Scientist: This site mixes acids, bases, histidines and aromatic rings, so a binder has to cover greasy surface without burying polar groups unpaired. The target is a NIPSNAP domain-containing protein from Actinomycetes, possibly just one domain of it.

Its sequence is: MTAYELRIYEAATGKMALLKDALRELAAPLMAEYGMRIAGLWSTTDDRVLYWVVEHHGTGDPDANWHGFHEDPRWTKGLAERTKGDSFVAGTQSIPLAGVAGFPPW

The starting minibinder is: SSSSLKREIIALAEELRDLLEERKESASEEEYEIMLPALEYALSWGIGMTPKERISYLKRKIKKLKKLQ

Structure prediction before any mutation:
């Protein structure tokens, strides 16, 4: 079963480019190993907030997929090397999503 | 609420820090090299975690350290 979630990330001041780079270069490839695909990623036009949709494959259990991802040293060490103690985000939120019949997921 | 979750995260992070200090003589150097970045990751509001995910993550690390003696 495929599950979806909308993640809403407020970038920390001055960190949006670094946040996007970390998602593109580090998170996305590793997420794929844990059954997760970024189905879409948008920023607000003022470039302060990211809205992105994660598609969960395999078991489709978002909690299990994120659990494995967060335990992977390639992610935790790679992120630590990039942030050097300065978070790229000021806030995060996730909203579970269901597909609507007649509208294919992208 | 978001402030309630933030207070819980801070309390868990403090507990984890205390356990690391208590265990520093018995934990392996490798375990410290993994656990200290994990604490920093959890406290830095890392880009992969929501507040609930952060709480779950911290609880797992605390449980792991309690098993080490």
């Amino acid at each position: 079963m495929t599950a979806y979630e909308l993640r809403i990330y407020e970038a920390a001041t001055g960190k949006m480019a670094l946040l996007k780079d970390a998602l593109r270069e580090l998170a996305a490839p590793l997420m794929a190993e844990y059954g997760m695909r970024i189905a879409g990623l948008w920023s607000t036009t003022d470039d302060r907030v990211l809205y992105w949709v994660v598609e969960h494959h395999g078991t489709g259990d978002p909690d299990a997929n994120w659990h494995g991802f967060h335990e992977d040293p390639r992610w935790t060490k790679g992120l630590a090397e990039r942030t050097k103690g300065d978070s790229f985000v000021a806030g995060t939120q996730s909203i579970p999503l269901a597909g609507v019949a007649g509208f294919p997921p992208w | 609420s978001s402030s309630s979750l933030k207070r819980e995260i801070i309390a868990l992070a403090e507990e984890l820090r205390d356990l690391l200090e208590e265990r520093k003589e018995s934990a392996s150097e490798e375990e410290y090299e993994i656990m200290l970045p994990a604490l920093e990751y959890a406290l830095s509001w890392g880009i992969g975690m929501t507040p609930k995910e952060r709480i779950s993550y911290l609880k797992r690390k605390i449980k792991k350290l309690k098993k080490l003696q």

Colleague: Every structure and binding effect here is computed, not measured. The starting design, our running best, has no reliable pose on the target, so we cannot say what its residues touch.

Scientist: The first step is Y41->L/I47->E/K66->R, in the binder's second helix, the following loop and the third helix. What happens?

Colleague: Predicted binding is about the same. The pose stays uncertain, and the mutations are not kept.

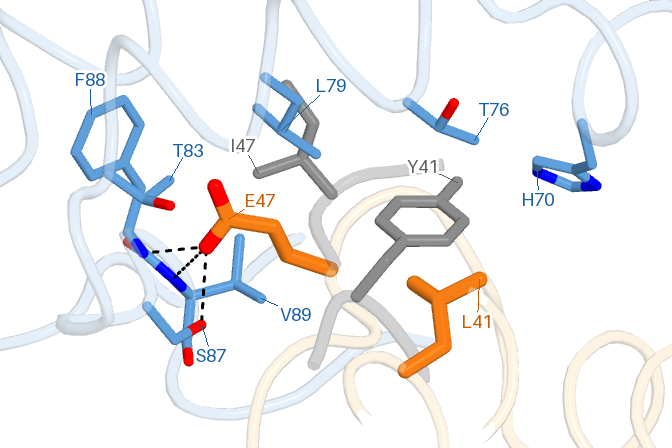
Binder I47->E/Y41->L near target H70, T76, L79 and S87, with old side chains gray, new ones orange and target residues blue. These views use one predicted model apiece and draw its polar contacts as dashes; the description keeps to bonds found in a majority of the models.

Scientist: What about Y41->R/G48->V/K61->D, at three binder positions with no known partners?

Colleague: That is predicted to impair binding, still without a trustworthy pose, so we drop it. Valine may restrict a loop that glycine lets bend, but that is a guess.

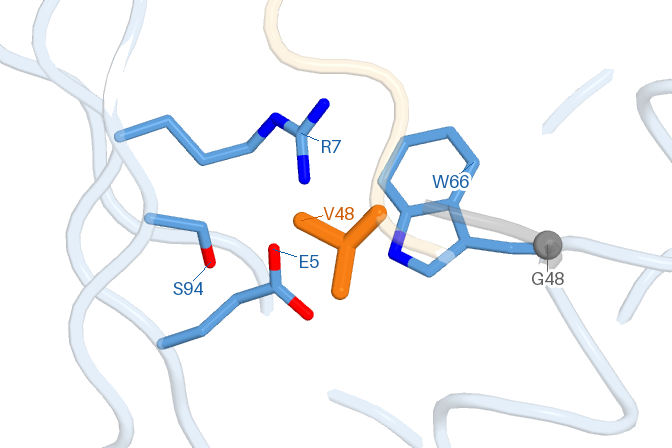
G48->V near target E5, R7 and W66, with the old binder overlaid on the new pose.

Scientist: And Y41->M/W45->Y, replacing two aromatics whose contacts are unknown?

Colleague: The prediction hardly moves. Neither the flexible methionine nor the smaller loop ring settles the pose, and the start stands.

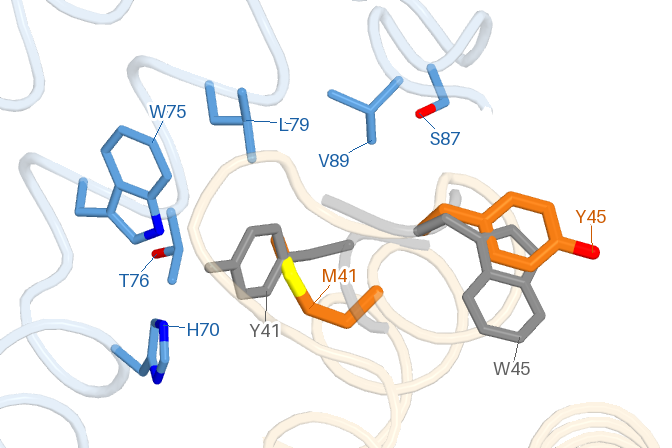
W45->Y/Y41->M near target H70, W75 and L79.

Scientist: M49->Y/K61->G alters the loop and third helix, again without known contacts. How does it fare?

Colleague: The pair is predicted to impair binding and is discarded. Placement remains unclear, though glycine could loosen the helix.

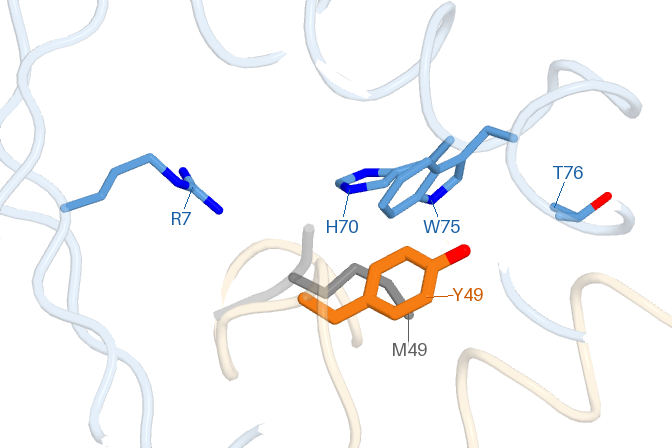
M49->Y near target R7, H70 and W75.

Scientist: Does T50->Y/R60->N, in those same unplaced segments, make a difference?

Colleague: It is predicted to impair binding, so we leave it. There are no dependable contacts to explain why.

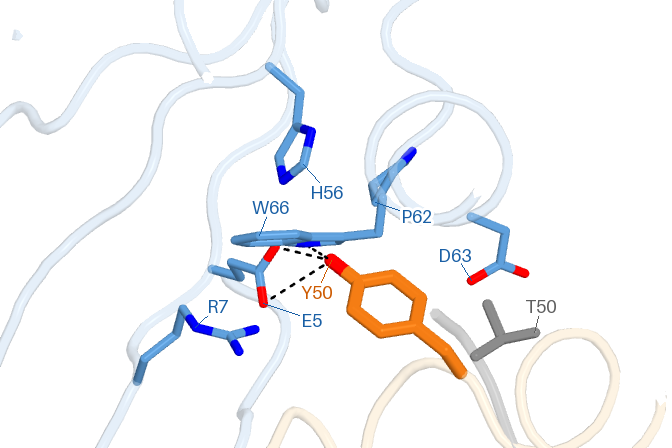
T50->Y near target R7, D63 and W66, with the old binder overlaid on the new pose.

Scientist: What of S44->G/Y57->D/K61->L, changing a loop serine and two third-helix residues with no assigned partners?

Colleague: We set it aside, as it is predicted to impair binding. The pose is unresolved. Losing a ring and a positive charge might matter, but the effects cannot be separated.

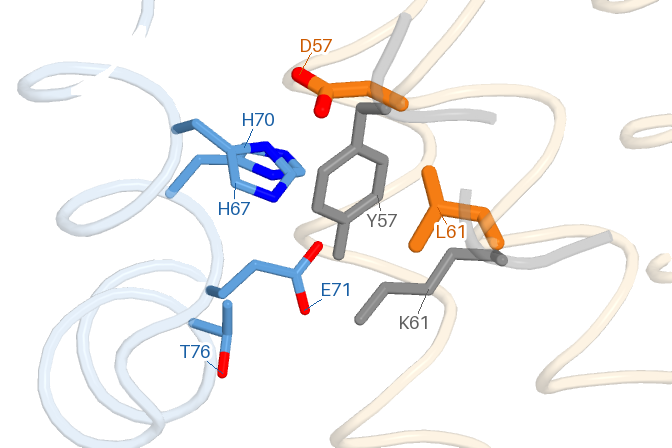
Y57->D/K61->L near target H67, H70 and E71.

Scientist: Y41->W/P51->F/R60->K brings in two large rings, one replacing the proline that opens the third helix. With the old contacts unknown, what is expected?

Colleague: These mutations are predicted to impair binding and go no further. The added aromatic surface yields no convincing pose.

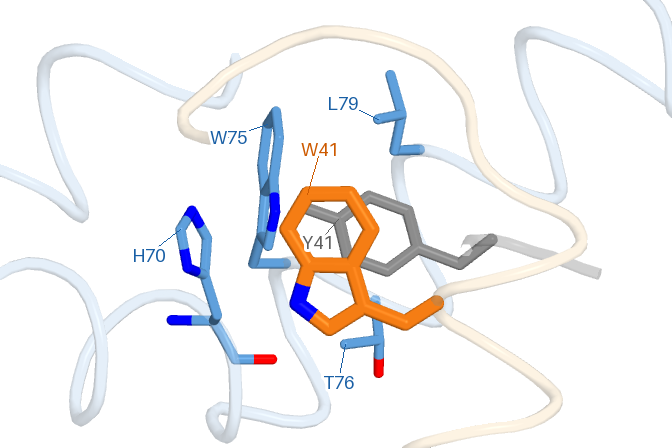
Y41->W near target H70, W75 and T76.

Scientist: And M49->G/P51->I/R60->T, at equally unplaced positions?

Colleague: This too is predicted to impair binding, and is rejected. The pose stays doubtful. Removing methionine and proline may make the junction between loop and helix floppier.

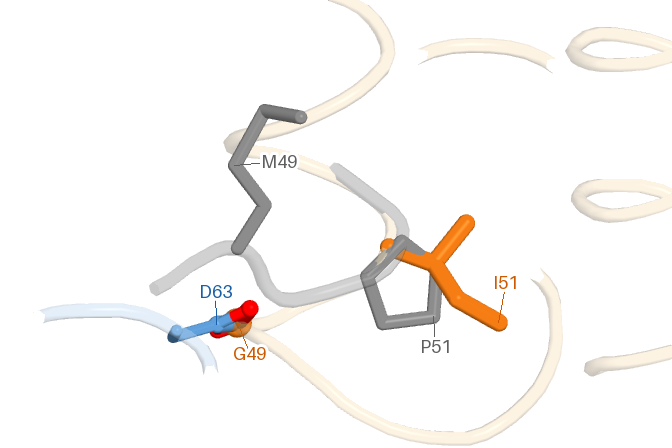
M49->G/P51->I near target D63, with the old binder overlaid on the new pose.

Scientist: What if three residues of unknown contact take other polar side chains, with M49->Q/Y57->R/R60->H?

Colleague: The combination is predicted to impair binding, so the start remains. Without a credible pose, the cause is open.

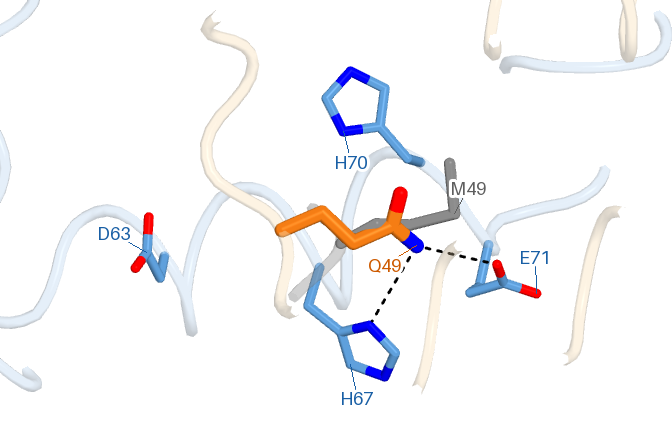
M49->Q near target D63, H67 and H70, with the old binder overlaid on the new pose.

Scientist: S44->Q/E53->K lengthens a loop side chain and reverses a third-helix charge, neither with a known partner. What follows?

Colleague: It is predicted to impair binding and is not retained. No reliable contacts emerge to implicate either mutation.

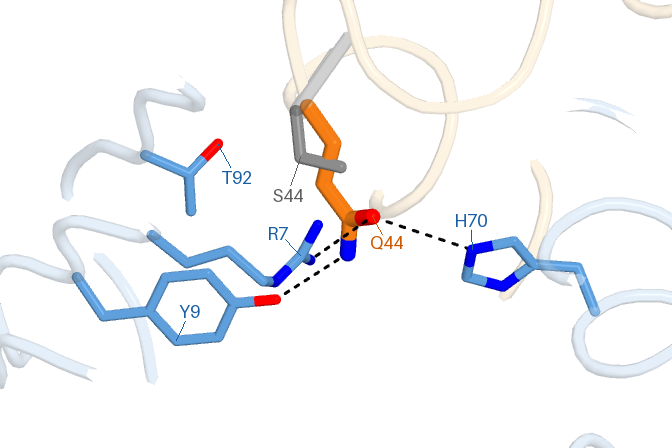
S44->Q near target R7, Y9 and H70, with the old binder overlaid on the new pose.

Scientist: How about Y41->R/M49->R/K61->Q, adding net positive charge where contacts are undefined?

Colleague: That set is predicted to impair binding, and we pass over it. The extra charge does not fix the binder in place.

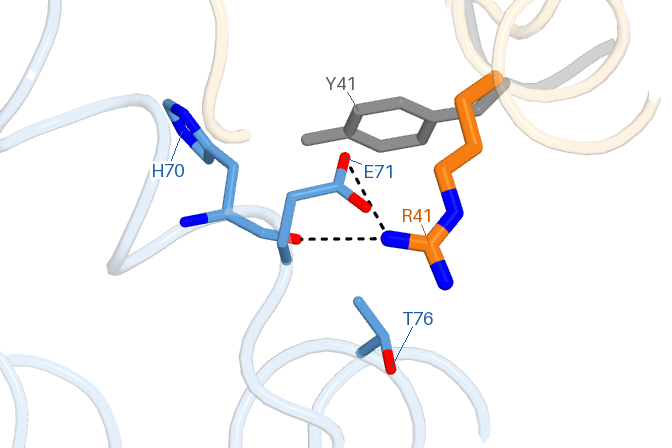
Y41->R near target H70, E71 and T76, with the old binder overlaid on the new pose.

Scientist: Then I34->N/I47->E/R60->Y, in the second helix, loop and third helix, also without known contacts?

Colleague: This is predicted to improve binding greatly, and becomes the running best, with a defined pose. Binder Y60 lies against target H67 and E71 and hydrogen-bonds to E71. Binder E47 only grazes target L79, T83 and S87, while N34 has no consistent partner. Tyrosine plausibly helps by offering both a flat packing surface and a hydroxyl, but no variant isolates it.

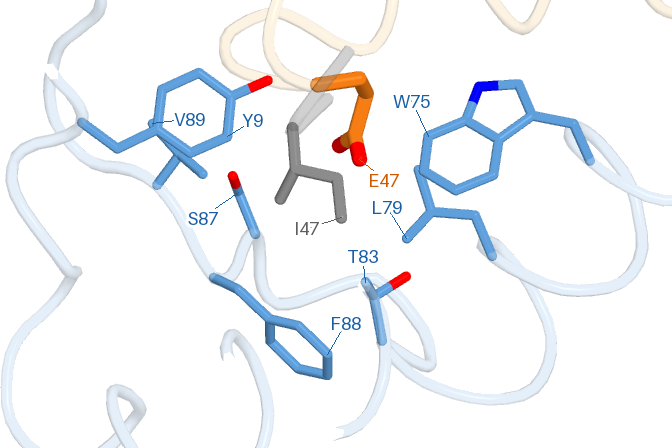
I47->E near target L79, T83 and S87.

Scientist: From there, what does A38->N do? That second-helix alanine makes no lasting contact.

Colleague: Predicted binding is essentially unchanged, so alanine stays. The asparagine reaches target E71, but that touch apparently adds little by itself.

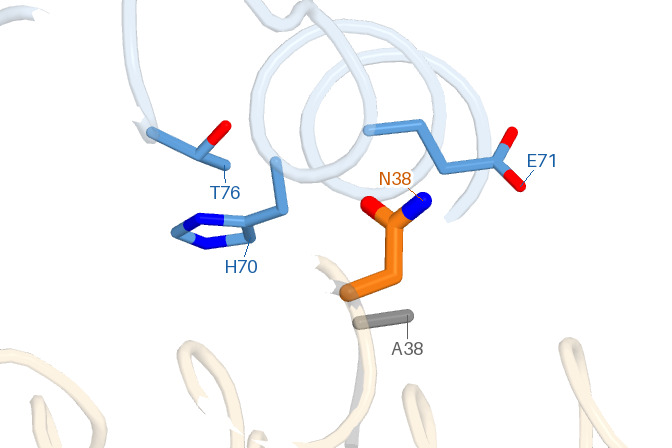
A38->N near target H70, E71 and T76.

Scientist: Consider G46->T/Y60->H/K61->Y. Binder G46 hydrogen-bonds through its backbone to target S87. Y60 has its contacts with target H67 and E71, and K61 rests against E71 and forms a salt bridge with it.

Colleague: Together they are predicted to impair binding severely, and are discarded. The defined pose disappears. Threonine may distort the loop while the other mutations weaken the hold on E71, though their shares are unknown.

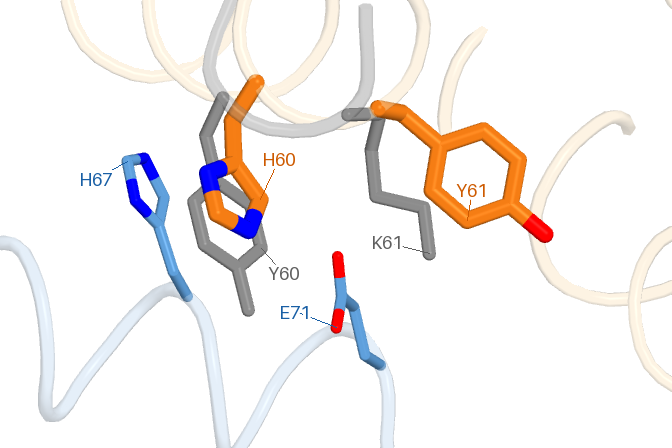
Y60->H/K61->Y near target H67 and E71.

Scientist: What about A38->N/K52->R/Y57->F? Binder A38 and K52 have no stable partners. Y57 sits against target H67, H70 and E71, hydrogen-bonding to the H70 backbone.

Colleague: All three carry forward, since the set is predicted to improve binding. Binder N38 touches target E71, R52 forms a salt bridge with target D63, and F57 keeps the ring packing without the hydrogen bond. Binder S56 also gains a backbone hydrogen bond to target H67. Because A38->N alone made little difference, the gain probably involves one or both of the others.

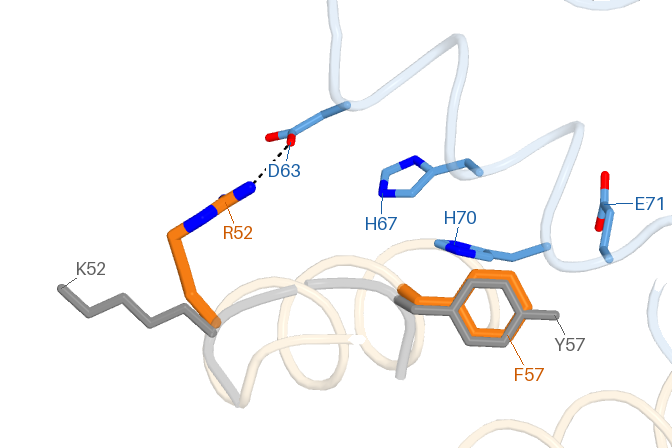
Y57->F/K52->R near target D63, H67, H70 and E71.

Scientist: And P37->D, at a second-helix proline with no regular target contact?

Colleague: This single mutation is predicted to improve binding and joins the running best. The aspartate just brushes target K77. Opposite charges may attract there, and removing proline may also let the helix form more regularly.

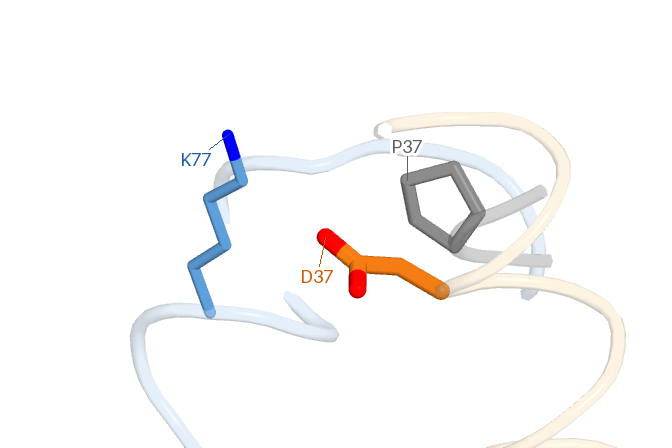
P37->D near target K77.

Scientist: A13->G/L65->V trims residues in the first and third helices, neither in steady contact with the target. What is the effect?

Colleague: The pair is predicted to improve binding, and both are kept. Neither new residue engages the target, so contacts do not explain the gain. A shift in the binder's own packing is possible.

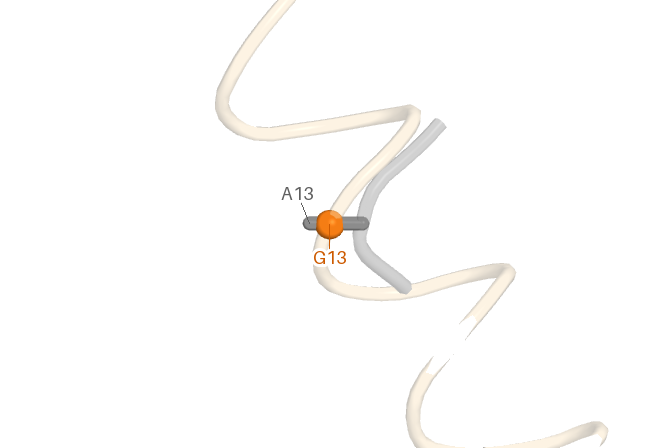
A13->G, with no target residue close enough to draw.

Scientist: What does K61->H do, given the lysine's salt bridge with target E71?

Colleague: Histidine is predicted to impair binding, so lysine stays. The ring touches E71 but the salt bridge is gone, as is a hydrogen bond that binder N38 by now makes to the E71 backbone. A shorter, mostly neutral side chain probably cannot replace lysine's charge and reach.

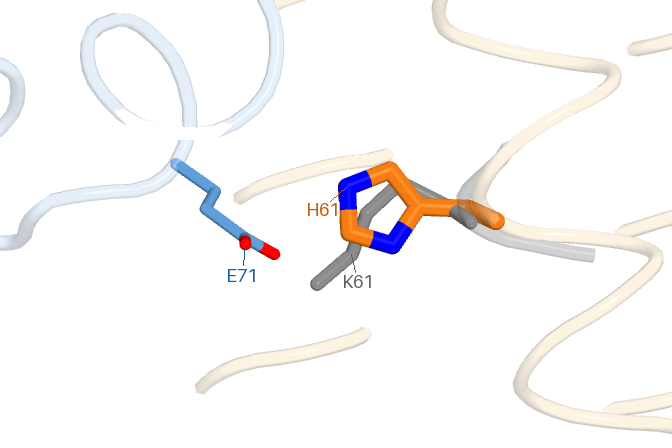
K61->H beside target E71.

Scientist: And N38->I/Y41->D/M49->F? Binder N38 touches target E71 and bonds to its backbone. Y41 nestles against target H70, W75 and T76, hydrogen-bonding to W75, and M49 leans on H70.

Colleague: The set is predicted to impair binding sharply and is dropped. I38 and D41 lose their hold on the target. F49 still meets H70 and adds a backbone hydrogen bond to target T92, but binder G48 loses its backbone bond to target R7, and R52 its bridge to D63. Losing the tyrosine ring and asparagine amide is a likely cause, although phenylalanine may also displace the loop.

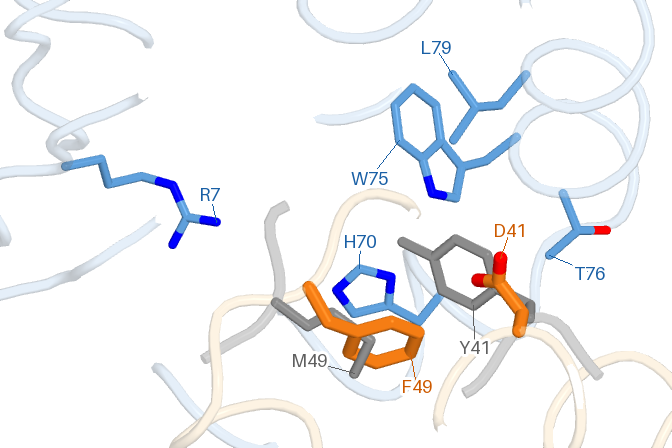
Y41->D/M49->F near target R7, H70, W75 and T76.

Scientist: Which design is best overall?

Colleague: The one carrying A13->G/I34->N/P37->D/A38->N/I47->E/K52->R/Y57->F/R60->Y/L65->V. It has a confidently modelled interface and is predicted to improve binding greatly over the start.

Its sequence is: SSSSLKREIIALGEELRDLLEERKESASEEEYENMLDNLEYALSWGEGMTPRERISFLKYKIKKVKKLQ

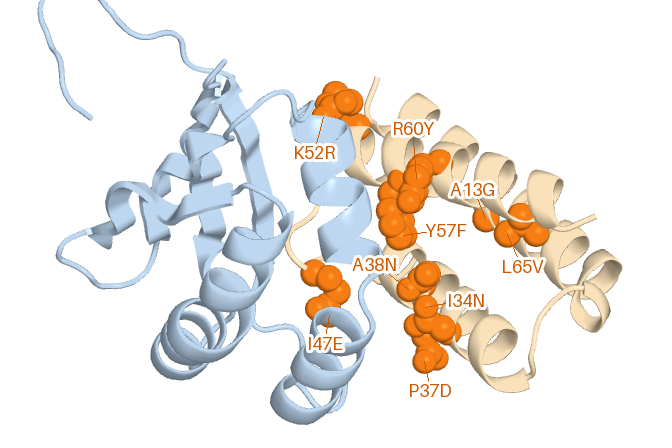
The whole final complex, with the target pale blue, the binder pale orange and side chains that differ from the start as orange spheres.

Scientist: So what does this target want from a binder?

Colleague: The predictions favor aromatic rings against its helical face: binder F57 and Y60 over target H67 and E71, and binder Y41 against target H70, W75 and T76. Binder M49 and F57 also cover H70, while S56 hydrogen-bonds to H67. Target E71 is a polar hub, taking salt bridges from binder K61 and K64, a hydrogen bond from Y60 and another, at its backbone, from N38.

Around that center, they favor complementary charges: binder D37 with target K77, R52 with target D63, and E53 with target R7, although E53 also lies near the like-charged target E5. In the binder loop, G46 bonds through its backbone to target S87, and G48 to target R7 and Y9, while T50 rests on target T92 and Q93.

The clearest thing to avoid is giving up the positive charge at binder position 61. Enlarging the loop glycines or stripping the ring from position 41 also looks unfavorable in the predictions, though those mutations only appear alongside others.